# A minibinder against a Halorubrum PqqD family protein

The target was a PqqD family protein from Halorubrum, possibly a single domain of it.

Target sequence: MIEQHQTMNSANKFAETTTIVAADQCISTVVDGETVILHQDAGEYYSVNEVGTLIWELIQQPQTLDDISRAIVAEYDVAYEQCQRDVSEMLAEMENENLVRLDE

The binding site was built from the target's strand residues I27 to V31, V36, L38 and G43 to Y45, with loop residues D32 and Q40 to A42. It offered hydrophobic side chains, exposed backbone and several acidic groups. The binder, 83 residues long, faced it mainly with its second and third helices.

Starting design: SKSKEEKAKEAYEDFKENREAYEELLERLKESGEIDEFIIAALQILLKSDEEPKEGESEEEGEERAARKALILRKLLDQAANQ

Predicted complex (target, then binder):
């Protein structure tokens, strides 16, 4: 019998008070309608879609997950809870690539 | 029309065939002082990435990563040329 330990997977990784901000060493520009991010220390390029661009622009200043989610639902026809899950997933990806800094 | 993947391969082939010209371009941009710092940084990253593959990366994975960078650099240079 395979014993399955349930992985504790919160709906998001970020506490209500955690702020997210773009990492200091990242610079970005818009090219061909997309945001390109250079992580100078890692020597990598990243590009983000339209929603990712909005997130990236918001986190040039510290934002909570709720701040970001509210801004997105104001622009897109999406349920808040689905939005929060999708934003949390994208922020987690950005964190994994060291594109963001977290503060509590 | 060409896929994003096909465009990336073309950009990377151009970069590889003309690497010396890209190295010379970087040196000219650094000396001029008038050029967008973003483009200088992007070019430096592409040139360094092509010389120093990531640890644990297969040759194919490295080429795909470099091709995506080459496409982005081409777009940046095209945008700058149209200003």

All structures and changes in binding described here came from a computational model that scored predicted interfaces, and none was measured. Each variant was made from the best design so far and compared with it.

## I72W and K75D

The variant pairing I72W with K75D was far inferior by the score, and no reliable pose emerged. In helix 3, the binder's I72 had packed against target V36 and Y45, while K75 had formed a salt bridge with target D32. Tryptophan may have crowded the first site, and aspartate may have repelled D32, but their effects could not be separated.

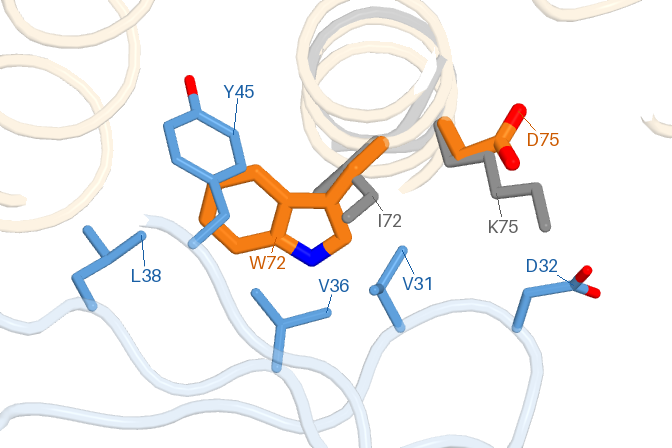
I72W and K75D laid onto the earlier pose near target V31, D32, V36, L38 and Y45, with old side chains gray, new ones orange and target residues blue. Only one of the repeated predictions is pictured each time, with dashes for its possible hydrogen bonds; the discussion ignores those that don't recur across predictions.

## S49M

Predicted binding was greatly reduced by S49M. The binder's loop serine had made no steady contact with the target, yet with methionine there the complex could not be placed with confidence. The contacts offered no explanation.

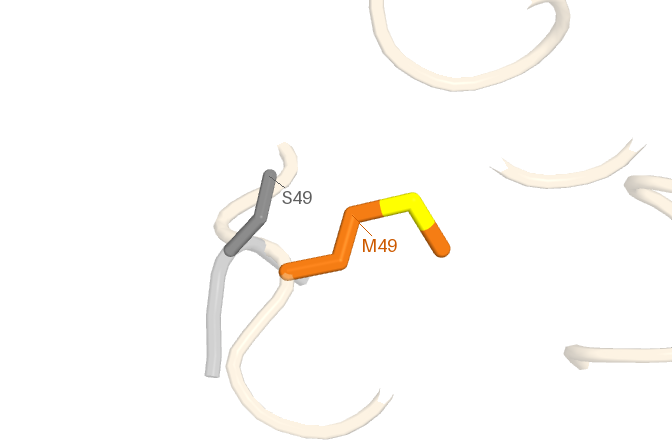
S49M laid onto the earlier pose, with no target residue close enough to be drawn.

## Q79L

Q79L was predicted to be severely damaging. The binder's glutamine, in helix 3, had hydrogen-bonded to the backbone of target V30 and rested against V31. The leucine variant had no dependable pose, perhaps because a hydrocarbon side chain offers nothing to the polar backbone of an exposed strand.

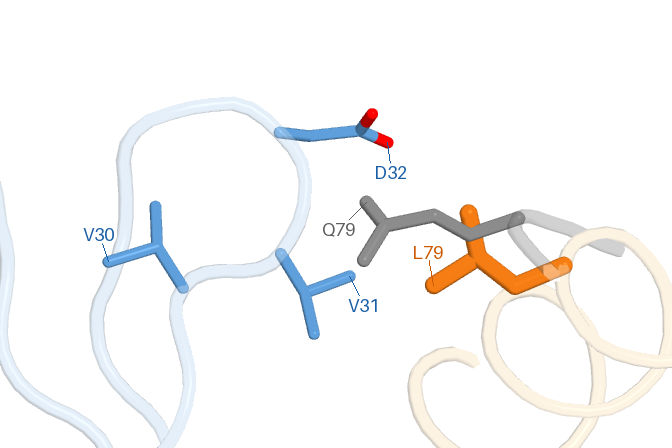
Q79L beside target V30, V31 and D32.

## K4Y and I45R

Together, K4Y and I45R were far inferior by the score. Binder position 4, in helix 1, went from grazing target E34 to making no steady contact. In helix 2, I45 had packed against target L38, G43 and Y45. Arginine kept G43 and hydrogen-bonded to the backbone of target A42, but left L38 and Y45. That loss of hydrophobic packing was the likelier cause, though neither swap was tested alone.

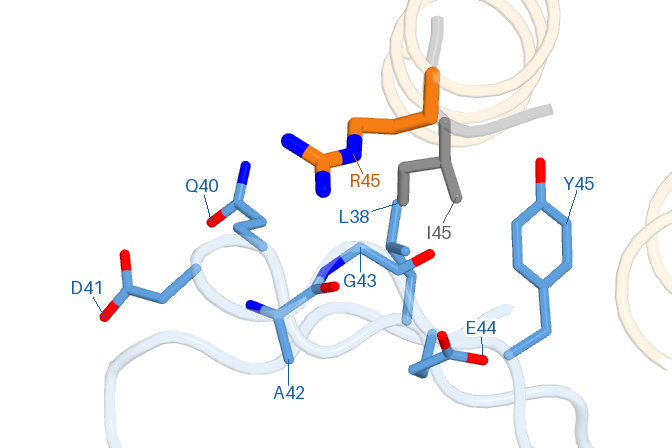
I45R among target L38 and Q40 to Y45.

## A41V and K69G

Combining A41V with K69G reduced predicted binding. In helix 2, valine packed against target I27, L38 and Q40, which alanine had only brushed. In helix 3, however, glycine gave up the lysine's salt bridge to target E44, its hydrogen bond to the G43 backbone and its packing on E44 and Y45. The binder's R65 also lost its bridge to E44. These losses plausibly outweighed whatever valine added.

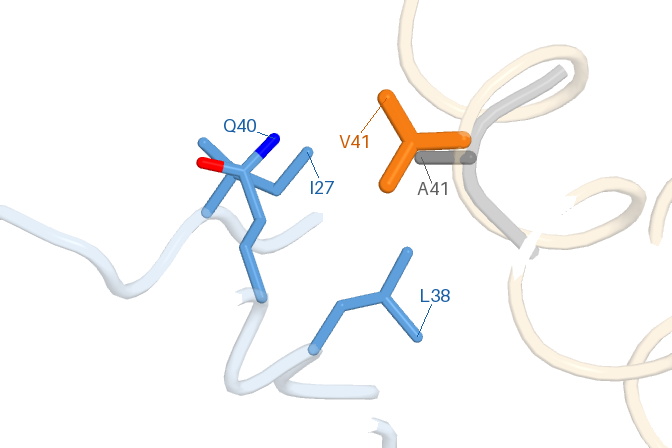
A41V beside target I27, L38 and Q40.

## F38L and I45F

The pair F38L and I45F was predicted to be highly damaging. The binder's F38, in helix 2, had spanned target I27, S28, T29, V36 and L38, and leucine no longer reached V36. Phenylalanine at binder position 45 traded target L38 for E44. Hydrogen bonds from binder A42 and K69 vanished, as did the R65 salt bridge. Both swaps preserved hydrophobicity, which suggested that shape mattered too.

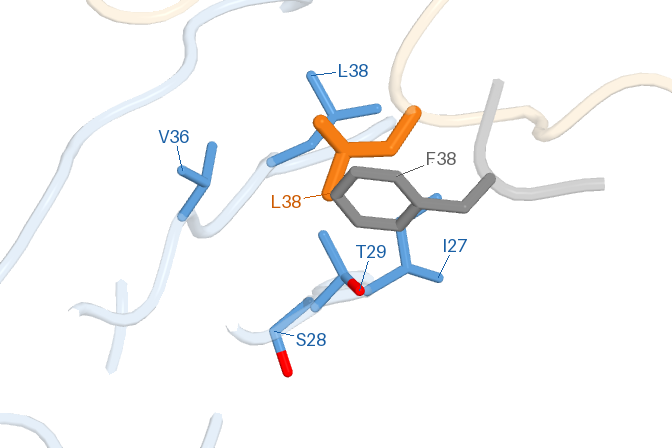
F38L against target I27, S28, T29, V36 and L38.

## F38M

On its own, F38M sharply reduced predicted binding and left the pose uncertain. Methionine is hydrophobic, but it is narrower and more flexible than phenylalanine. As in the leucine variant, the broad ring that had covered the target's strands was missing, and this was probably what the patch needed.

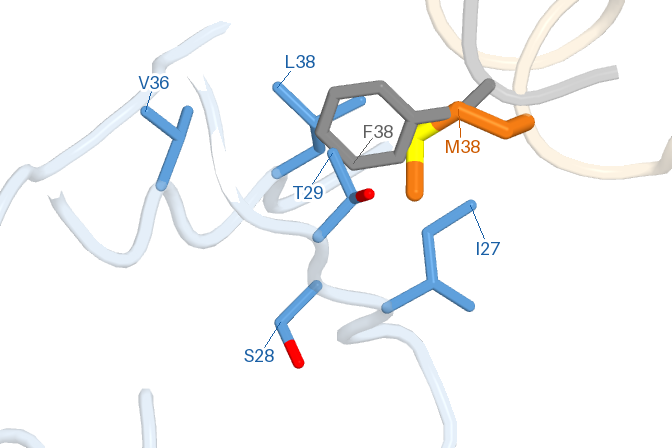
F38M near target I27, S28, T29, V36 and L38.

## L46H and S49M

The variant carrying L46H and S49M was superior by the score and became the best design so far. In helix 2, leucine had scarcely reached target Y45, whereas histidine hydrogen-bonded to it. The binder's M49, like the serine before it, made no steady contact.

The interface also shifted. Binder E37, F38 and I45 gained packing on target I27, Y45 and Q40 respectively, while binder A42 lost its contacts with target L38 and Y45. Since S49M alone had fared badly, the histidine was the likelier source of the gain, although the two swaps may have depended on each other.

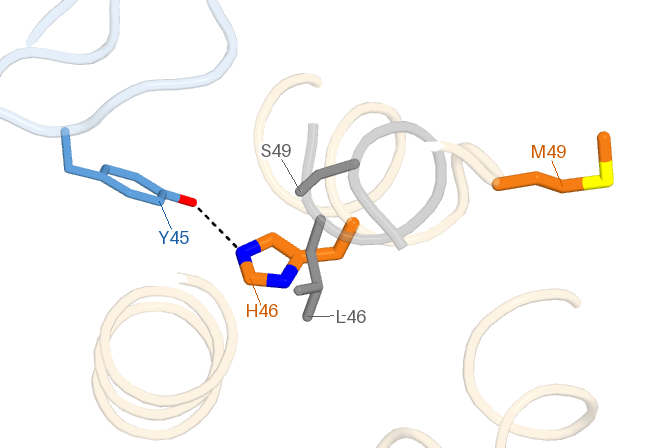
L46H and S49M near target Y45, with the old binder laid onto the new pose.

## K54R and I72H

With K54R and I72H added, predicted binding fell steeply, and no trustworthy pose remained. The binder's loop residue K54 had formed a salt bridge with target E44, and I72 had packed on Y45. Arginine retains the positive charge, so suspicion fell more on position 72, where both variants tried had put a ring in place of isoleucine. Each had also carried a second swap, so this remained an inference.

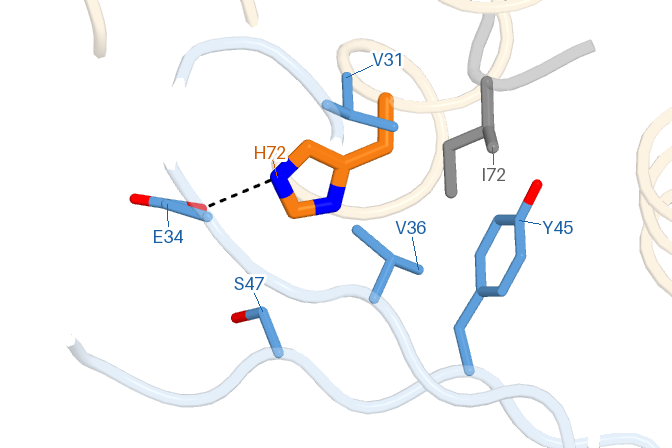
I72H near target V31, E34, V36, Y45 and S47.

## I45W

I45W was inferior by the score. The binder's isoleucine had packed on target L38, Q40 and G43. Tryptophan lay along target Q40 to G43 and hydrogen-bonded to the Q40 backbone, but abandoned L38. As with arginine and phenylalanine, a larger side chain apparently could not keep that hydrophobic contact.

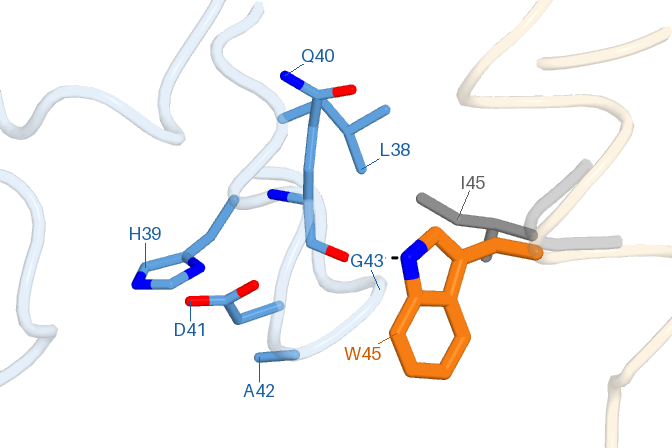
I45W beside target L38 to G43.

## L76H

L76H was predicted to be damaging. In helix 3, the binder's leucine had packed against target V31. Histidine kept that contact and added T29, while binder K75 lost its packing on target D32. A polar ring was probably a poorer partner for valine than leucine had been.

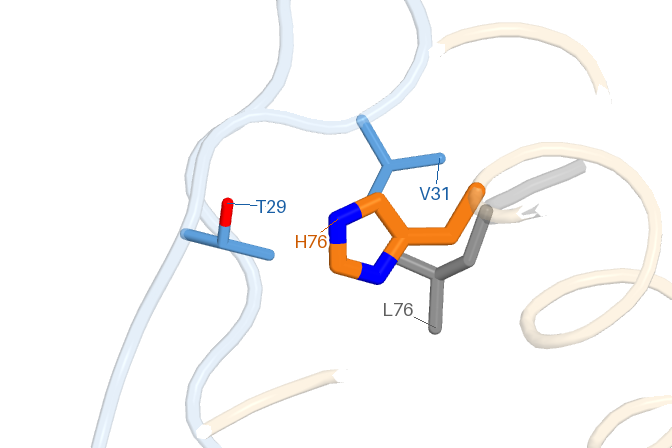
L76H beside target T29 and V31.

## A41H

Predicted binding was reduced by A41H. The binder's alanine had packed on target Q40, and histidine added a hydrogen bond to it and packing on I27. Elsewhere, binder E37 lost target I27, K75 lost its packing on D32, and Q79 lost a hydrogen bond to the D32 backbone. The larger side chain may have won its local contacts by unsettling the wider fit.

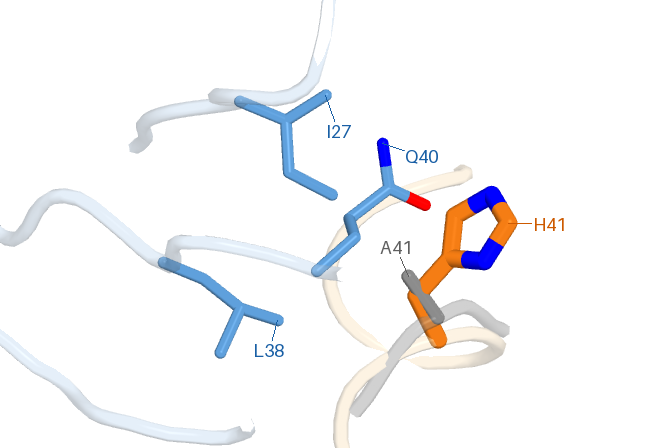
A41H beside target I27, L38 and Q40.

## I45S

The I45S variant was inferior by the score. Where the binder's isoleucine had packed on target L38, Q40 and G43, the small, polar serine only skimmed L38 and G43. Every replacement at this position, larger or smaller, had weakened or lost the contact with L38, suggesting that a medium-sized aliphatic side chain fitted best.

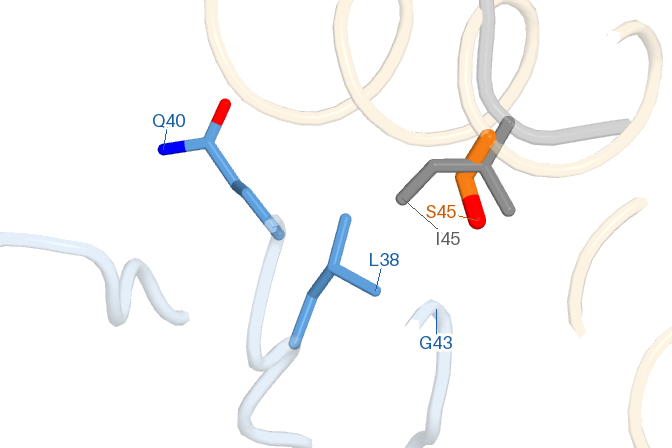
I45S near target L38, Q40 and G43.

## Q79N

Q79N left predicted binding essentially unchanged and was not carried forward. The binder's glutamine had hydrogen-bonded to the backbone of target V30 and D32, while the shorter asparagine only grazed V30. Those bonds therefore seemed dispensable in this design. Set beside the earlier leucine result, this hinted that polarity mattered more here than any particular bond.

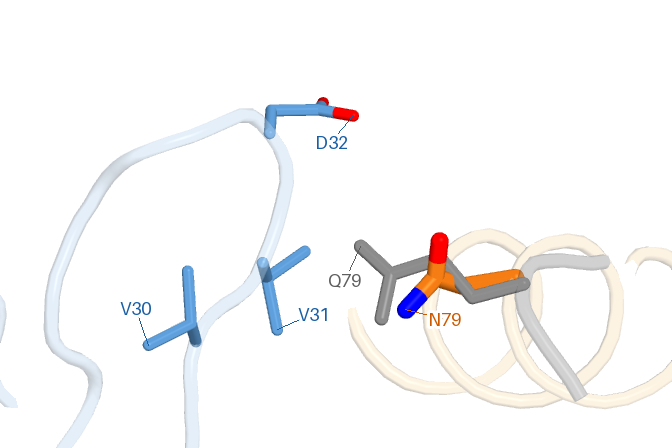
Q79N near target V30, V31 and D32.

## G62K

G62K improved predicted binding, and this variant became the best design so far. Neither glycine nor lysine at this helix 3 position made steady contact with the target. The only new interaction brought binder E51 near the like-charged target E44, which could not explain a gain. Lysine may have steadied the helix, as it favors that conformation more than glycine does, or its charge may have suited the acidic target.

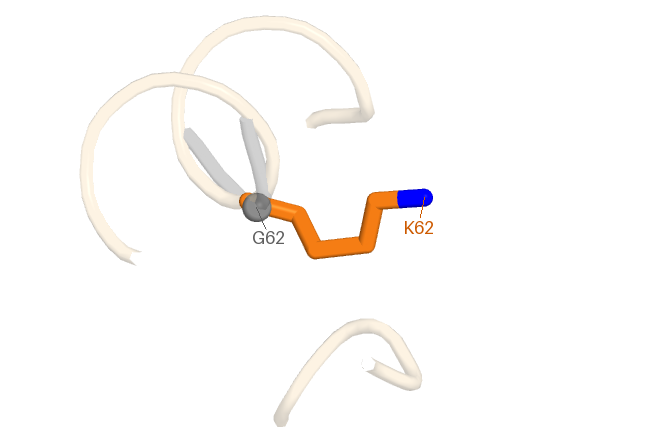
G62K, with no target residue close enough to be drawn.

## I35G and D78E

I35G and D78E together were predicted to be tolerated, with no clear gain, and were not kept. Neither binder position, 35 in a loop or 78 in helix 3, had steady contact with the target before or after, consistent with the neutral result.

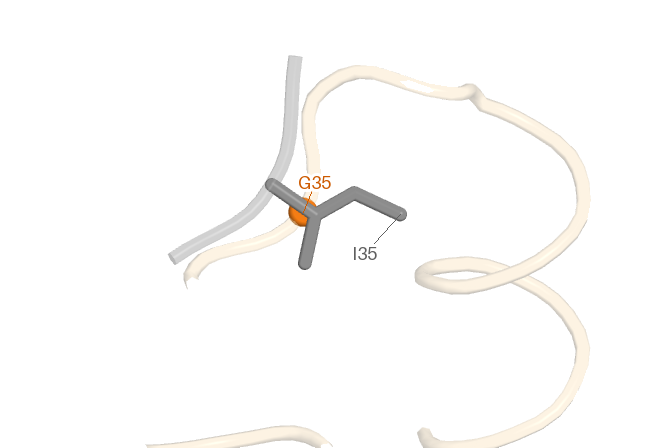
I35G, with no target residue close enough to be drawn.

## I35G and E37Q

Pairing I35G with E37Q also left predicted binding about the same, and both swaps were dropped. Binder position 35 again stayed clear of the target. In helix 2, E37 had packed on target I27, which glutamine only brushed, so that contact and the negative charge appeared to matter little.

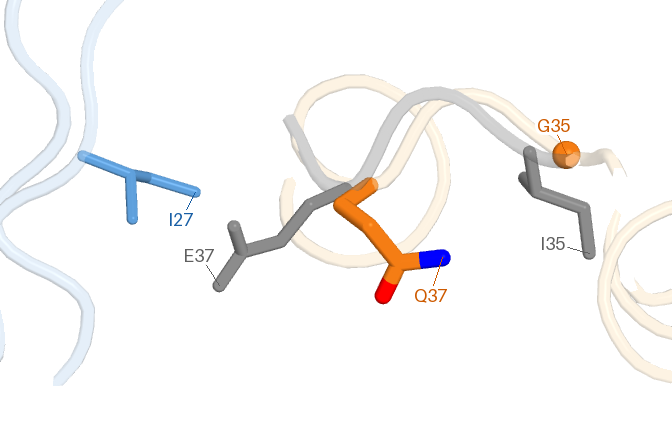
E37Q and I35G, with target I27.

## K75H

K75H was predicted to be damaging. The binder's lysine had packed on target V31 and D32 and formed a salt bridge with D32. Histidine, shorter and mostly uncharged at neutral pH, made only glancing contact with both, and binder A41 lost its packing on target Q40. Together with the earlier aspartate variant, this suggested a need for a long, positive side chain.

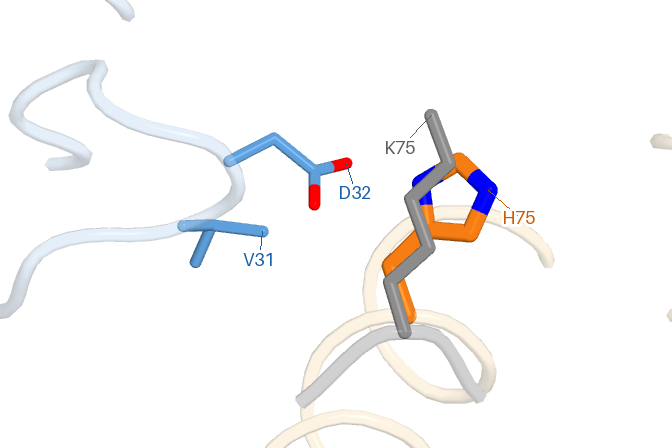
K75H near target V31 and D32.

## The final design

The best design overall carried L46H, S49M and G62K. It was far superior to the start by the score, and its interface was predicted with confidence. In this model, the binder's M49 packed against target G43.

Final design: SKSKEEKAKEAYEDFKENREAYEELLERLKESGEIDEFIIAALQIHLKMDEEPKEGESEEEKEERAARKALILRKLLDQAANQ

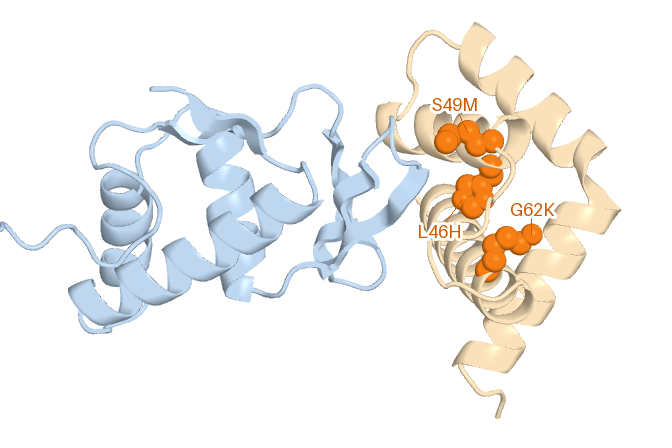
The final complex, with the target pale blue, the binder pale orange and the side chains that differ from the start shown as orange spheres.

## What this target wants from a binder

The predictions favored a closely fitted hydrophobic center: phenylalanine at binder position 38 across the target's strands, isoleucine at 45 against target L38 and leucine at 76 against V31. With less certainty, they favored isoleucine at 72 against target Y45.

Around that center, they favored positive side chains facing the target's acids, with binder K75 at D32 and K54, R65 and K69 at E44, though only K75 was tested alone. Histidine at binder position 46, accompanied by M49, supplied a hydrogen bond to target Y45. Position 79 suited a polar amide, 41 did better with alanine than histidine, and 62 preferred lysine to glycine without touching the target.

The predictions argued against removing the ring at binder position 38, enlarging or shrinking 45, placing histidine at 76 or leucine at 79, and stripping the positive charges opposite target D32 and E44. New contacts were a poor guide whenever they came at the expense of established ones.